# Designing a minibinder against a GNAT family acetyltransferase

The target is an acetyltransferase (GNAT) family protein from Eubacteriales.

Target sequence: MVLAAARNEADKRIGGSDMFQMRYLAESDKEYWYTLDKHLPEAEFIKKVTDKRGYIILDDEKPIGILRYNMFWDNTPFLTLIYIDFAYHKKGYGRKAMEFWENEMFMVKAL

Starting binder: PIGYNFDIDPDLLSLLNENGYDFDGIDEIFPYVDENGEYAVLIYDKEDDTYEYTIVSKEEFEKLKEVIYEYVN

This is the structural model for those sequences.
Amino acid sequence: MVLAAARNEADKRIGGSDMFQMRYLAESDKEYWYTLDKHLPEAEFIKKVTDKRGYIILDDEKPIGILRYNMFWDNTPFLTLIYIDFAYHKKGYGRKAMEFWENEMFMVKAL
Amino acid sequence: PIGYNFDIDPDLLSLLNENGYDFDGIDEIFPYVDENGEYAVLIYDKEDDTYEYTIVSKEEFEKLKEVIYEYVN
Repeated sequence: MVLAAARNEADKRIGGSDMFQMRYLAESDKEYWYTLDKHLPEAEFIKKVTDKRGYIILDDEKPIGILRYNMFWDNTPFLTLIYIDFAYHKKGYGRKAMEFWENEMFMVKAL
Repeated sequence: PIGYNFDIDPDLLSLLNENGYDFDGIDEIFPYVDENGEYAVLIYDKEDDTYEYTIVSKEEFEKLKEVIYEYVN
């Protein structure tokens, strides 16, 4: 009987370490954020949290990078920074984050 | 509409030069798509405090966006 082993194999493939996600920046992310974005004024960090203009980039629930944007010309979202932790460079995570953000902005506008 | 705003640091400038762009002396780029679906690039020269706006083709915009993908990856 190998049902448990087969289910473990399937679970690893479905929920494995390559699961890309992004979530909104929270105040509790401050220490991690500043390991990557060292020069952001603290007032702007607070605005990114409050206005939901910052994201944490995750691989299998592990933080691997950051993204932030601003609203220019009253109501146009502009992506201003993506920074991927050096350990995760050259794996296409920047592109995935950029594409995720584009879809987020499209969905908000469509509402 | 949606856009991208990057400072042109040495790494981005190098990638842009490798792809045939001449952005020497330019401090920021703003590639964007307007509300009519038109593609454009706005550039900023901090020394002169000037902006330049250029309408580009979709093909030109996507080429520039691929350079940005390489920069952020």

All structures and binding effects described here are computed predictions, and none has been measured.

## The binder's sheet and the target's aromatic patch

The first step changes the binder with Y32V and K65D, and predicted affinity falls sharply. Y32, on the binder's second strand, lies against target W73 and F78, while K65, on its second helix, touches target M98 and forms a salt bridge with E102. The variant cannot be placed reliably, but valine probably reaches less far and aspartate may repel the glutamate. The starting design remains the running best.

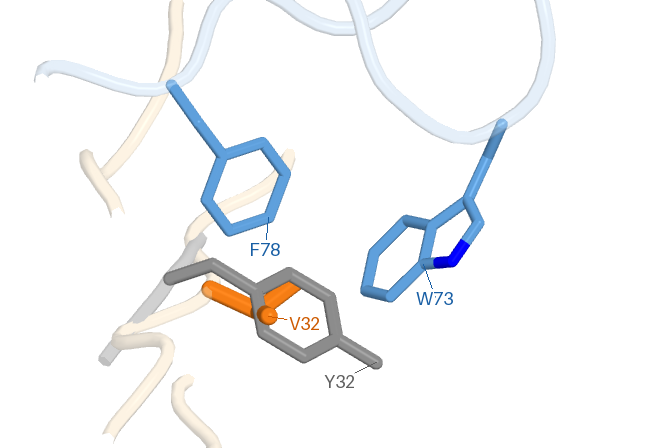
Y32V near target W73 and F78, with the variant overlaid on the earlier pose, the old side chain gray, the new one orange and target residues blue. Dashes in these pictures mark polar contacts in a single prediction; the text goes by what most predictions agree on, which may be fewer bonds.

With P1T and F30K, predicted affinity again falls steeply. Binder P1 rests on target T76, and F30 sits against target F72 and F78. No dependable pose emerges, though a charge on this aromatic patch is a plausible liability. Neither change is kept.

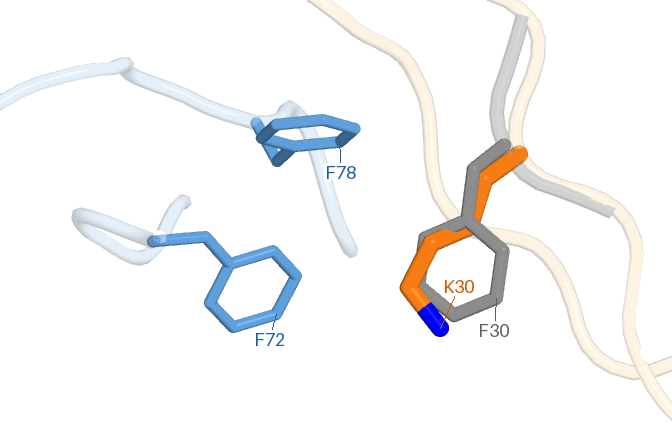
F30K beside target F72 and F78.

Next come G3F and N5V, and predicted affinity falls a long way. Both lie on the binder's first strand, whose backbone hydrogen bonds to target P77 and L79 survive. The new phenylalanine meets target W73, T76 and F78, and the valine trades target F72 for F78 and T80. However, binder Y32 loses both aromatic partners and F30 loses target F72, suggesting that the added bulk displaces the second strand. The pair is dropped.

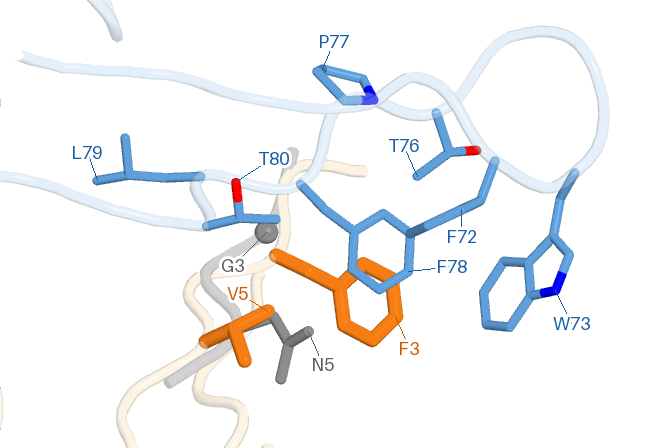
G3F and N5V with target F72, W73, T76, P77, F78, L79 and T80.

Y32L with V72F makes predicted affinity fall, and is discarded. Leucine holds target W73 but loses F78. Near the binder's C-terminus, V72 nestles against target I82 and G94, whereas phenylalanine only grazes I82 and I84. Binder I68 and N73 also shed contacts, so the ring may be pushing the helix end away.

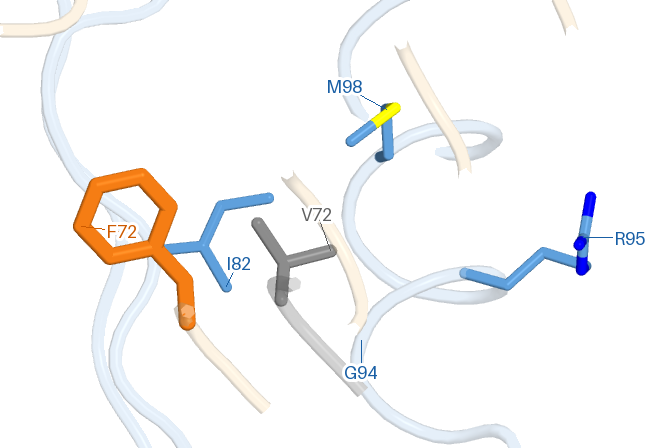
V72F among target I82, G94, R95 and M98.

The following step combines Y4R, F30L and K65R. Predicted affinity falls sharply, and the running best stands. Binder Y4 lies against target L79, M98 and W101 and hydrogen bonds to E102. Leucine at 30 and arginine at 65 roughly preserve the old chemistry, making a charge in Y4's largely nonpolar site the likeliest problem, although there is no trustworthy pose to confirm it.

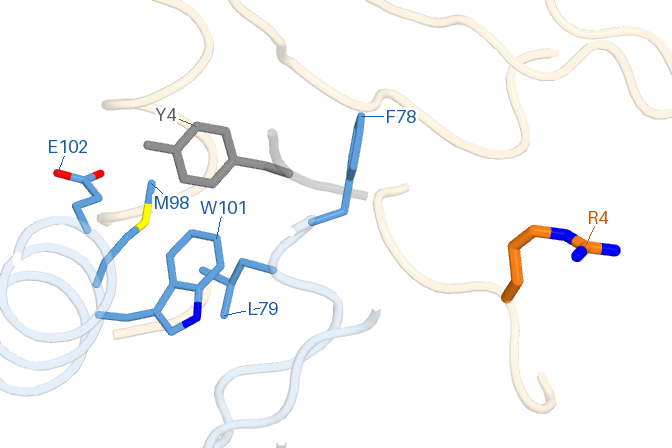
Y4R overlaid on the earlier pose, with target F78, L79, M98, W101 and E102.

When F30L is paired with P1G, predicted affinity rises, giving a new running best. Leucine keeps contact with target F72 and F78, so this position need not be aromatic. Glycine exchanges proline's contact with target T76 for light brushes with T76, P77 and K109. Binder F6 gains target L79 and I82, while Y4 loses L79 and K65 loses M98. The strand may be settling differently, but neither change can be credited alone.

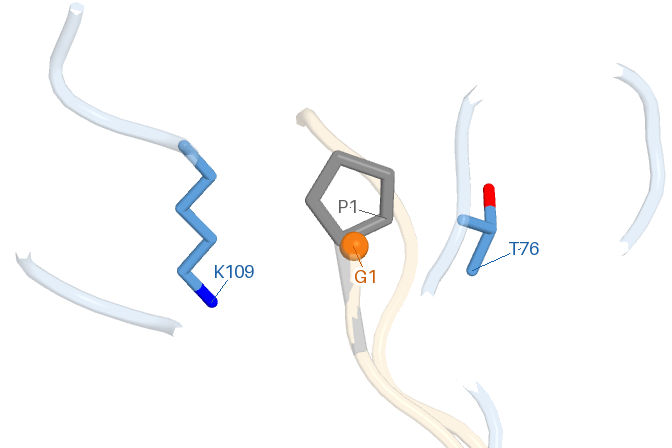
P1G near target T76 and K109.

## The binder's second helix and the strand edge

E66R, I68L and V72P go into the binder's second helix together, and predicted affinity falls heavily. Previously E66 pairs with target R95, I68 touches M98, and V72 contacts I82, G94 and M98. None of the replacements holds a lasting contact. Arginine probably repels target R95, and proline may distort the helix. All three are set aside.

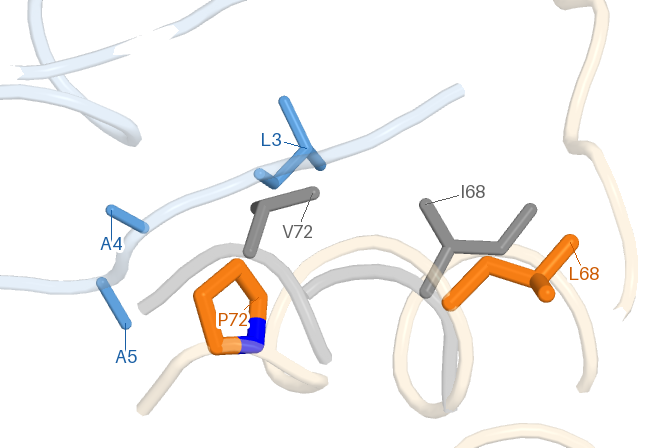
V72P and I68L, with the old binder overlaid on the new pose and target L3, A4 and A5 drawn.

For G3H with N73Q, predicted affinity also falls sharply, so neither carries forward. Binder N73 hydrogen bonds to the backbone of target K90, G94 and R95, around the start of a target helix. The variant's placement is uncertain. Glutamine may be too long for that site, and histidine may crowd the strand pairing, as phenylalanine seems to at binder position 3.

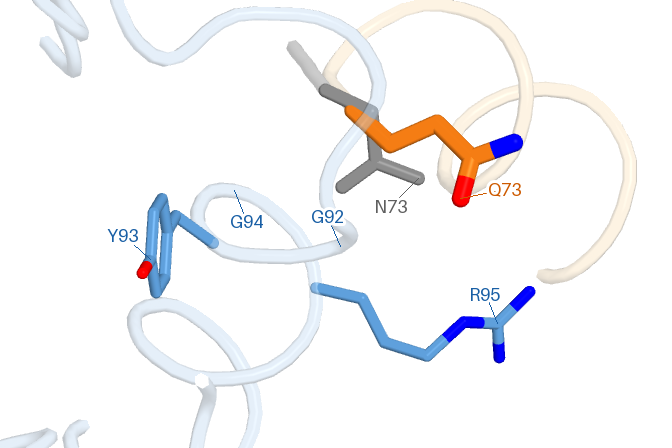
N73Q beside target G92, Y93, G94 and R95.

The next step introduces N5A and V72A, and predicted affinity falls. Alanine at binder position 5 keeps the backbone bond to target L79 but swaps F72 for T80. Alanine at 72 retains target I82 and G94 but loses M98. Binder Y69 gains a hydrogen bond to target E102, which apparently does not make up for the smaller side chains. The running best is unchanged.

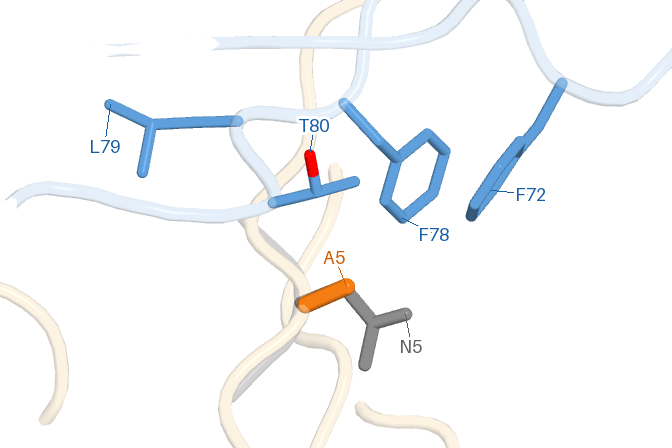
N5A with target F72, F78, L79 and T80.

I2M and V72I leave predicted affinity about level and are not adopted. Binder I2 touches target W101, E102 and M105, while methionine keeps only E102. Isoleucine at 72 keeps only target G94. The contacts do not explain why these losses cost so little.

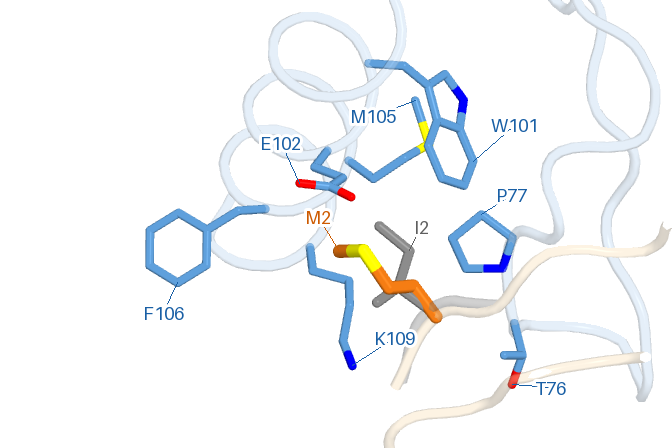
I2M with target T76, P77, W101, E102, M105, F106 and K109.

## The target's loop and the helix that follows it

With D11E, I55E and N73D, predicted affinity rises, and all three enter the running best. Binder positions 11 and 55 have no persistent target contact before or after. D73 keeps asparagine's backbone partners and adds hydrogen bonds to the backbone of target G92 and Y93. A carboxylate suits the exposed NH groups at a helix's start, so this is a plausible source of the gain, though it is not isolated. Binder Y4 also regains target L79 and Y69 reaches E99, while F6 loses I82.

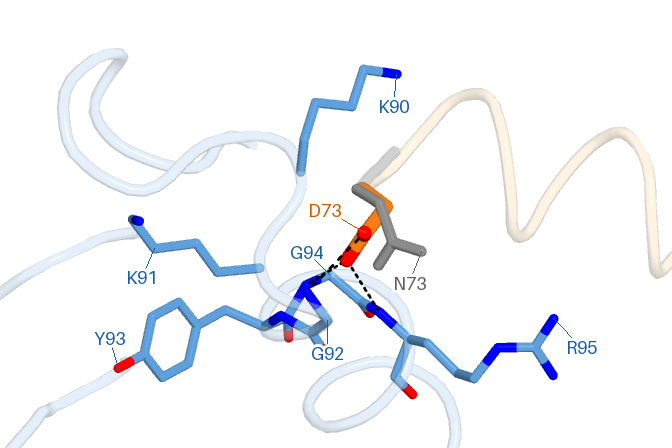
N73D with target K90, K91, G92, Y93, G94 and R95.

After N5Q and Y69K, predicted affinity rises again, and this becomes the running best. Glutamine keeps target F72 and the backbone bond to L79, but lets go of F78. Lysine still lies along target R95 and M98, giving up tyrosine's hydrogen bond to E102 and forming a salt bridge with E99. Binder E11 now pairs with target K90, and D73 adds a bond to the K91 backbone, although L30 loses target F72. Better charge matching may contribute.

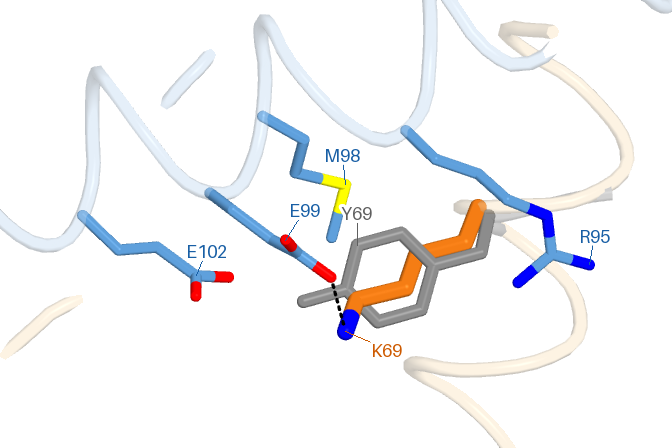
Y69K with target R95, M98, E99 and E102.

## The central contacts and the rim

F6Y and K65Q come next. Predicted affinity falls steeply, and both are dropped. In the running best, binder F6 touches target L79, and K65 contacts M98 and pairs with E102. Without a credible pose, one can only infer that a hydroxyl at the nonpolar contact, the lost charge, or both are responsible.

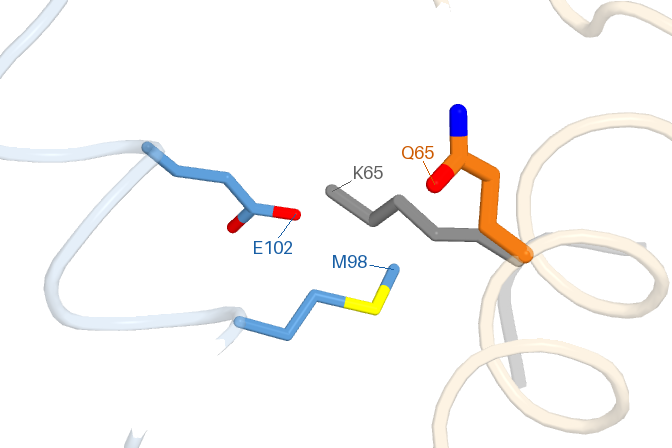
K65Q overlaid on the earlier pose, near target M98 and E102.

Y21F with E38N leaves predicted affinity essentially unchanged. These binder positions, in a loop and the third strand, have no stable target contact in either form, which fits the outcome. The running best stays.

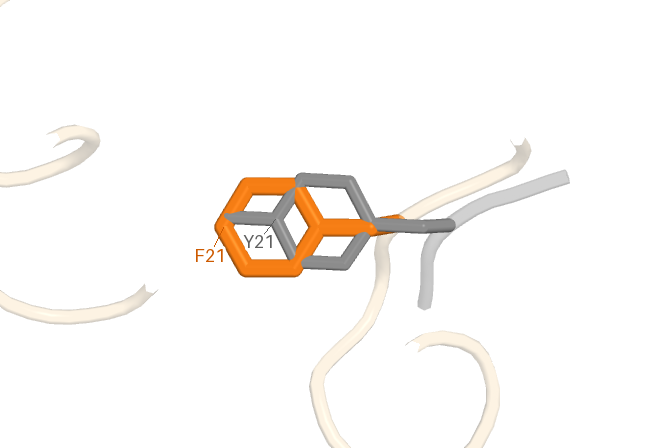
Y21F, with no target residue near enough to be drawn.

Under F6N and K65Y, predicted affinity falls sharply and the pair is discarded. The binder again has no reliable placement. Asparagine offers target L79 little nonpolar surface, and tyrosine cannot form a salt bridge with target E102, but the two effects cannot be separated.

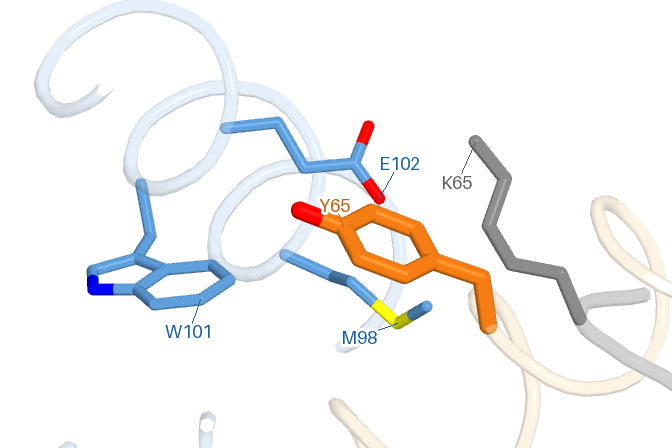
K65Y overlaid on the earlier pose, with target M98, W101 and E102.

Predicted affinity holds steady with V33I and E35K, which are not kept. Binder position 33, on the second strand, stays clear of the target. Lysine loses the hydrogen bond from the binder's loop residue E35 to target N75, suggesting that this bond contributes little.

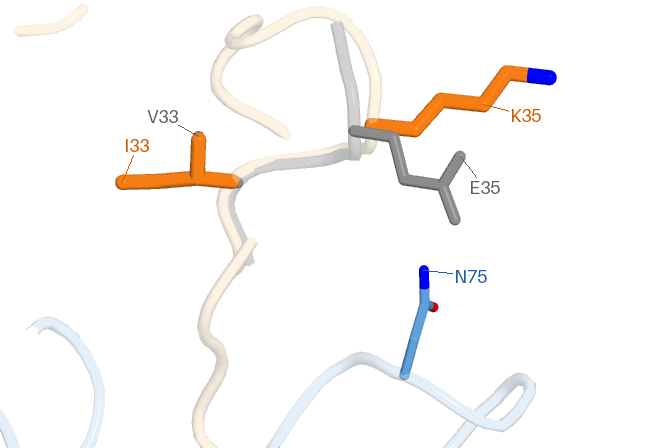
E35K and V33I, with target N75.

Combining E35K with I43T and D45A likewise leaves predicted affinity much the same. The bond to target N75 disappears again, binder K69 makes additional contact with target E99, and positions 43 and 45 on the third strand stay off the interface. The running best is retained.

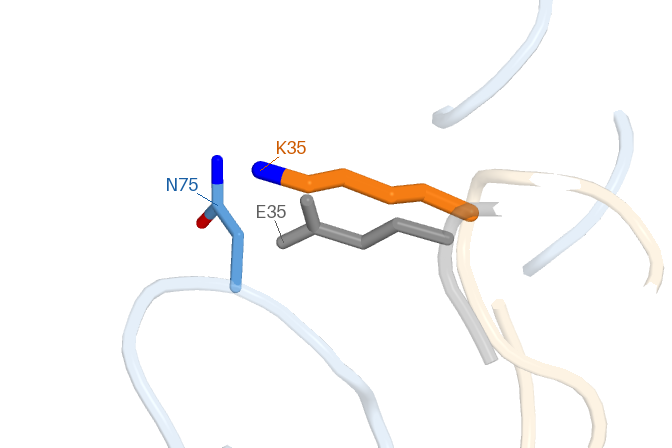
E35K near target N75.

Y4Q with E66L makes predicted affinity fall far, and neither is taken forward. The changes remove the binder's ring from target L79, M98, W101 and E102, and the charge that pairs with target R95. Either loss could matter, and the pose is too uncertain to say which.

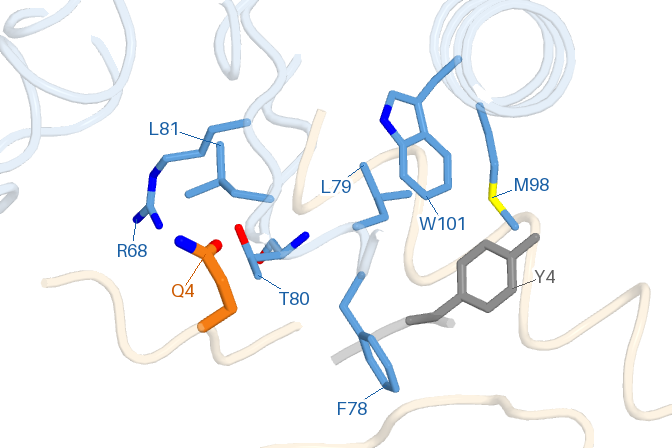
Y4Q overlaid on the earlier pose, with target R68, F78, L79, T80, L81, M98 and W101.

With D48K, K69Y and D73N, predicted affinity stays about the same, and the running best holds. Binder loop position 48 remains away from the target. The two reversions give up the salt bridge to target E99 and the backbone bonds to K91, G92 and Y93. Binder E11 also loses target K90, and Y4 and F6 lose L79. The contacts do not account for the flat result, which cautions against crediting the earlier gains to K69 or D73 alone.

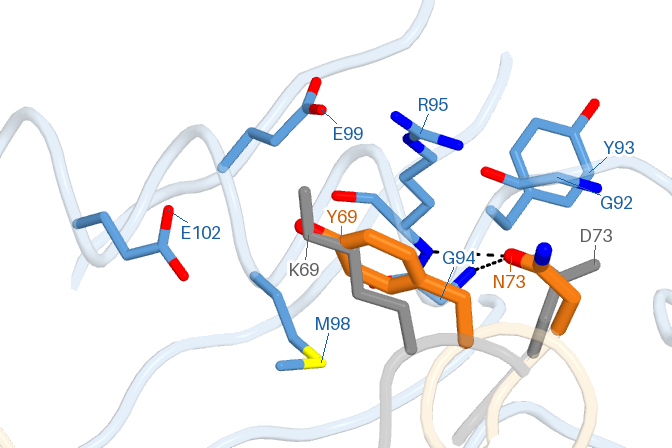
D73N and K69Y with target G92, Y93, G94, R95, M98, E99 and E102.

## What this target wants from a binder

The overall best design carries P1G, N5Q, D11E, F30L, I55E, Y69K and N73D. Its predicted affinity is far above the starting design's, and its interface is modelled with confidence.

Final binder: GIGYQFDIDPELLSLLNENGYDFDGIDEILPYVDENGEYAVLIYDKEDDTYEYTEVSKEEFEKLKEVIKEYVD

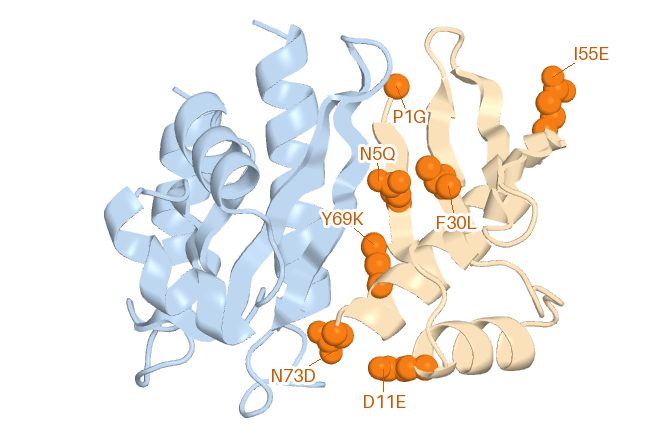
The final complex, with the target pale blue, the binder pale orange and side chains that differ from the start as orange spheres.

Because changes always come in groups, preferences at single positions are inferences. The predictions favor a first strand that pairs with the backbone of target P77 and L79. Along it, they favor binder glycine at 3, tyrosine at 4 against target M98, W101 and E102, an amide side chain at 5 and phenylalanine at 6. The target's aromatic patch of F72, W73 and F78 is best served by binder tyrosine at 32 and leucine or phenylalanine at 30.

On the second helix, the predictions favor binder K65 and E66 opposite target E102 and R95, I68 against target M98, and valine or isoleucine at 72. Binder position 69 accepts lysine or tyrosine, and 73 suits a short aspartate or asparagine that bonds to the target backbone around G94. Binder position 2 tolerates methionine, and 21, 33, 35, 38, 43, 45 and 48 appear permissive.

The predictions argue against bulk at binder position 3, charge at 4 or 30, more polar residues at 6, smaller ones at 32, and proline or a ring at 72. Every variant that replaces Y4, K65 or E66 shows a large fall in predicted affinity, so these are best left in place.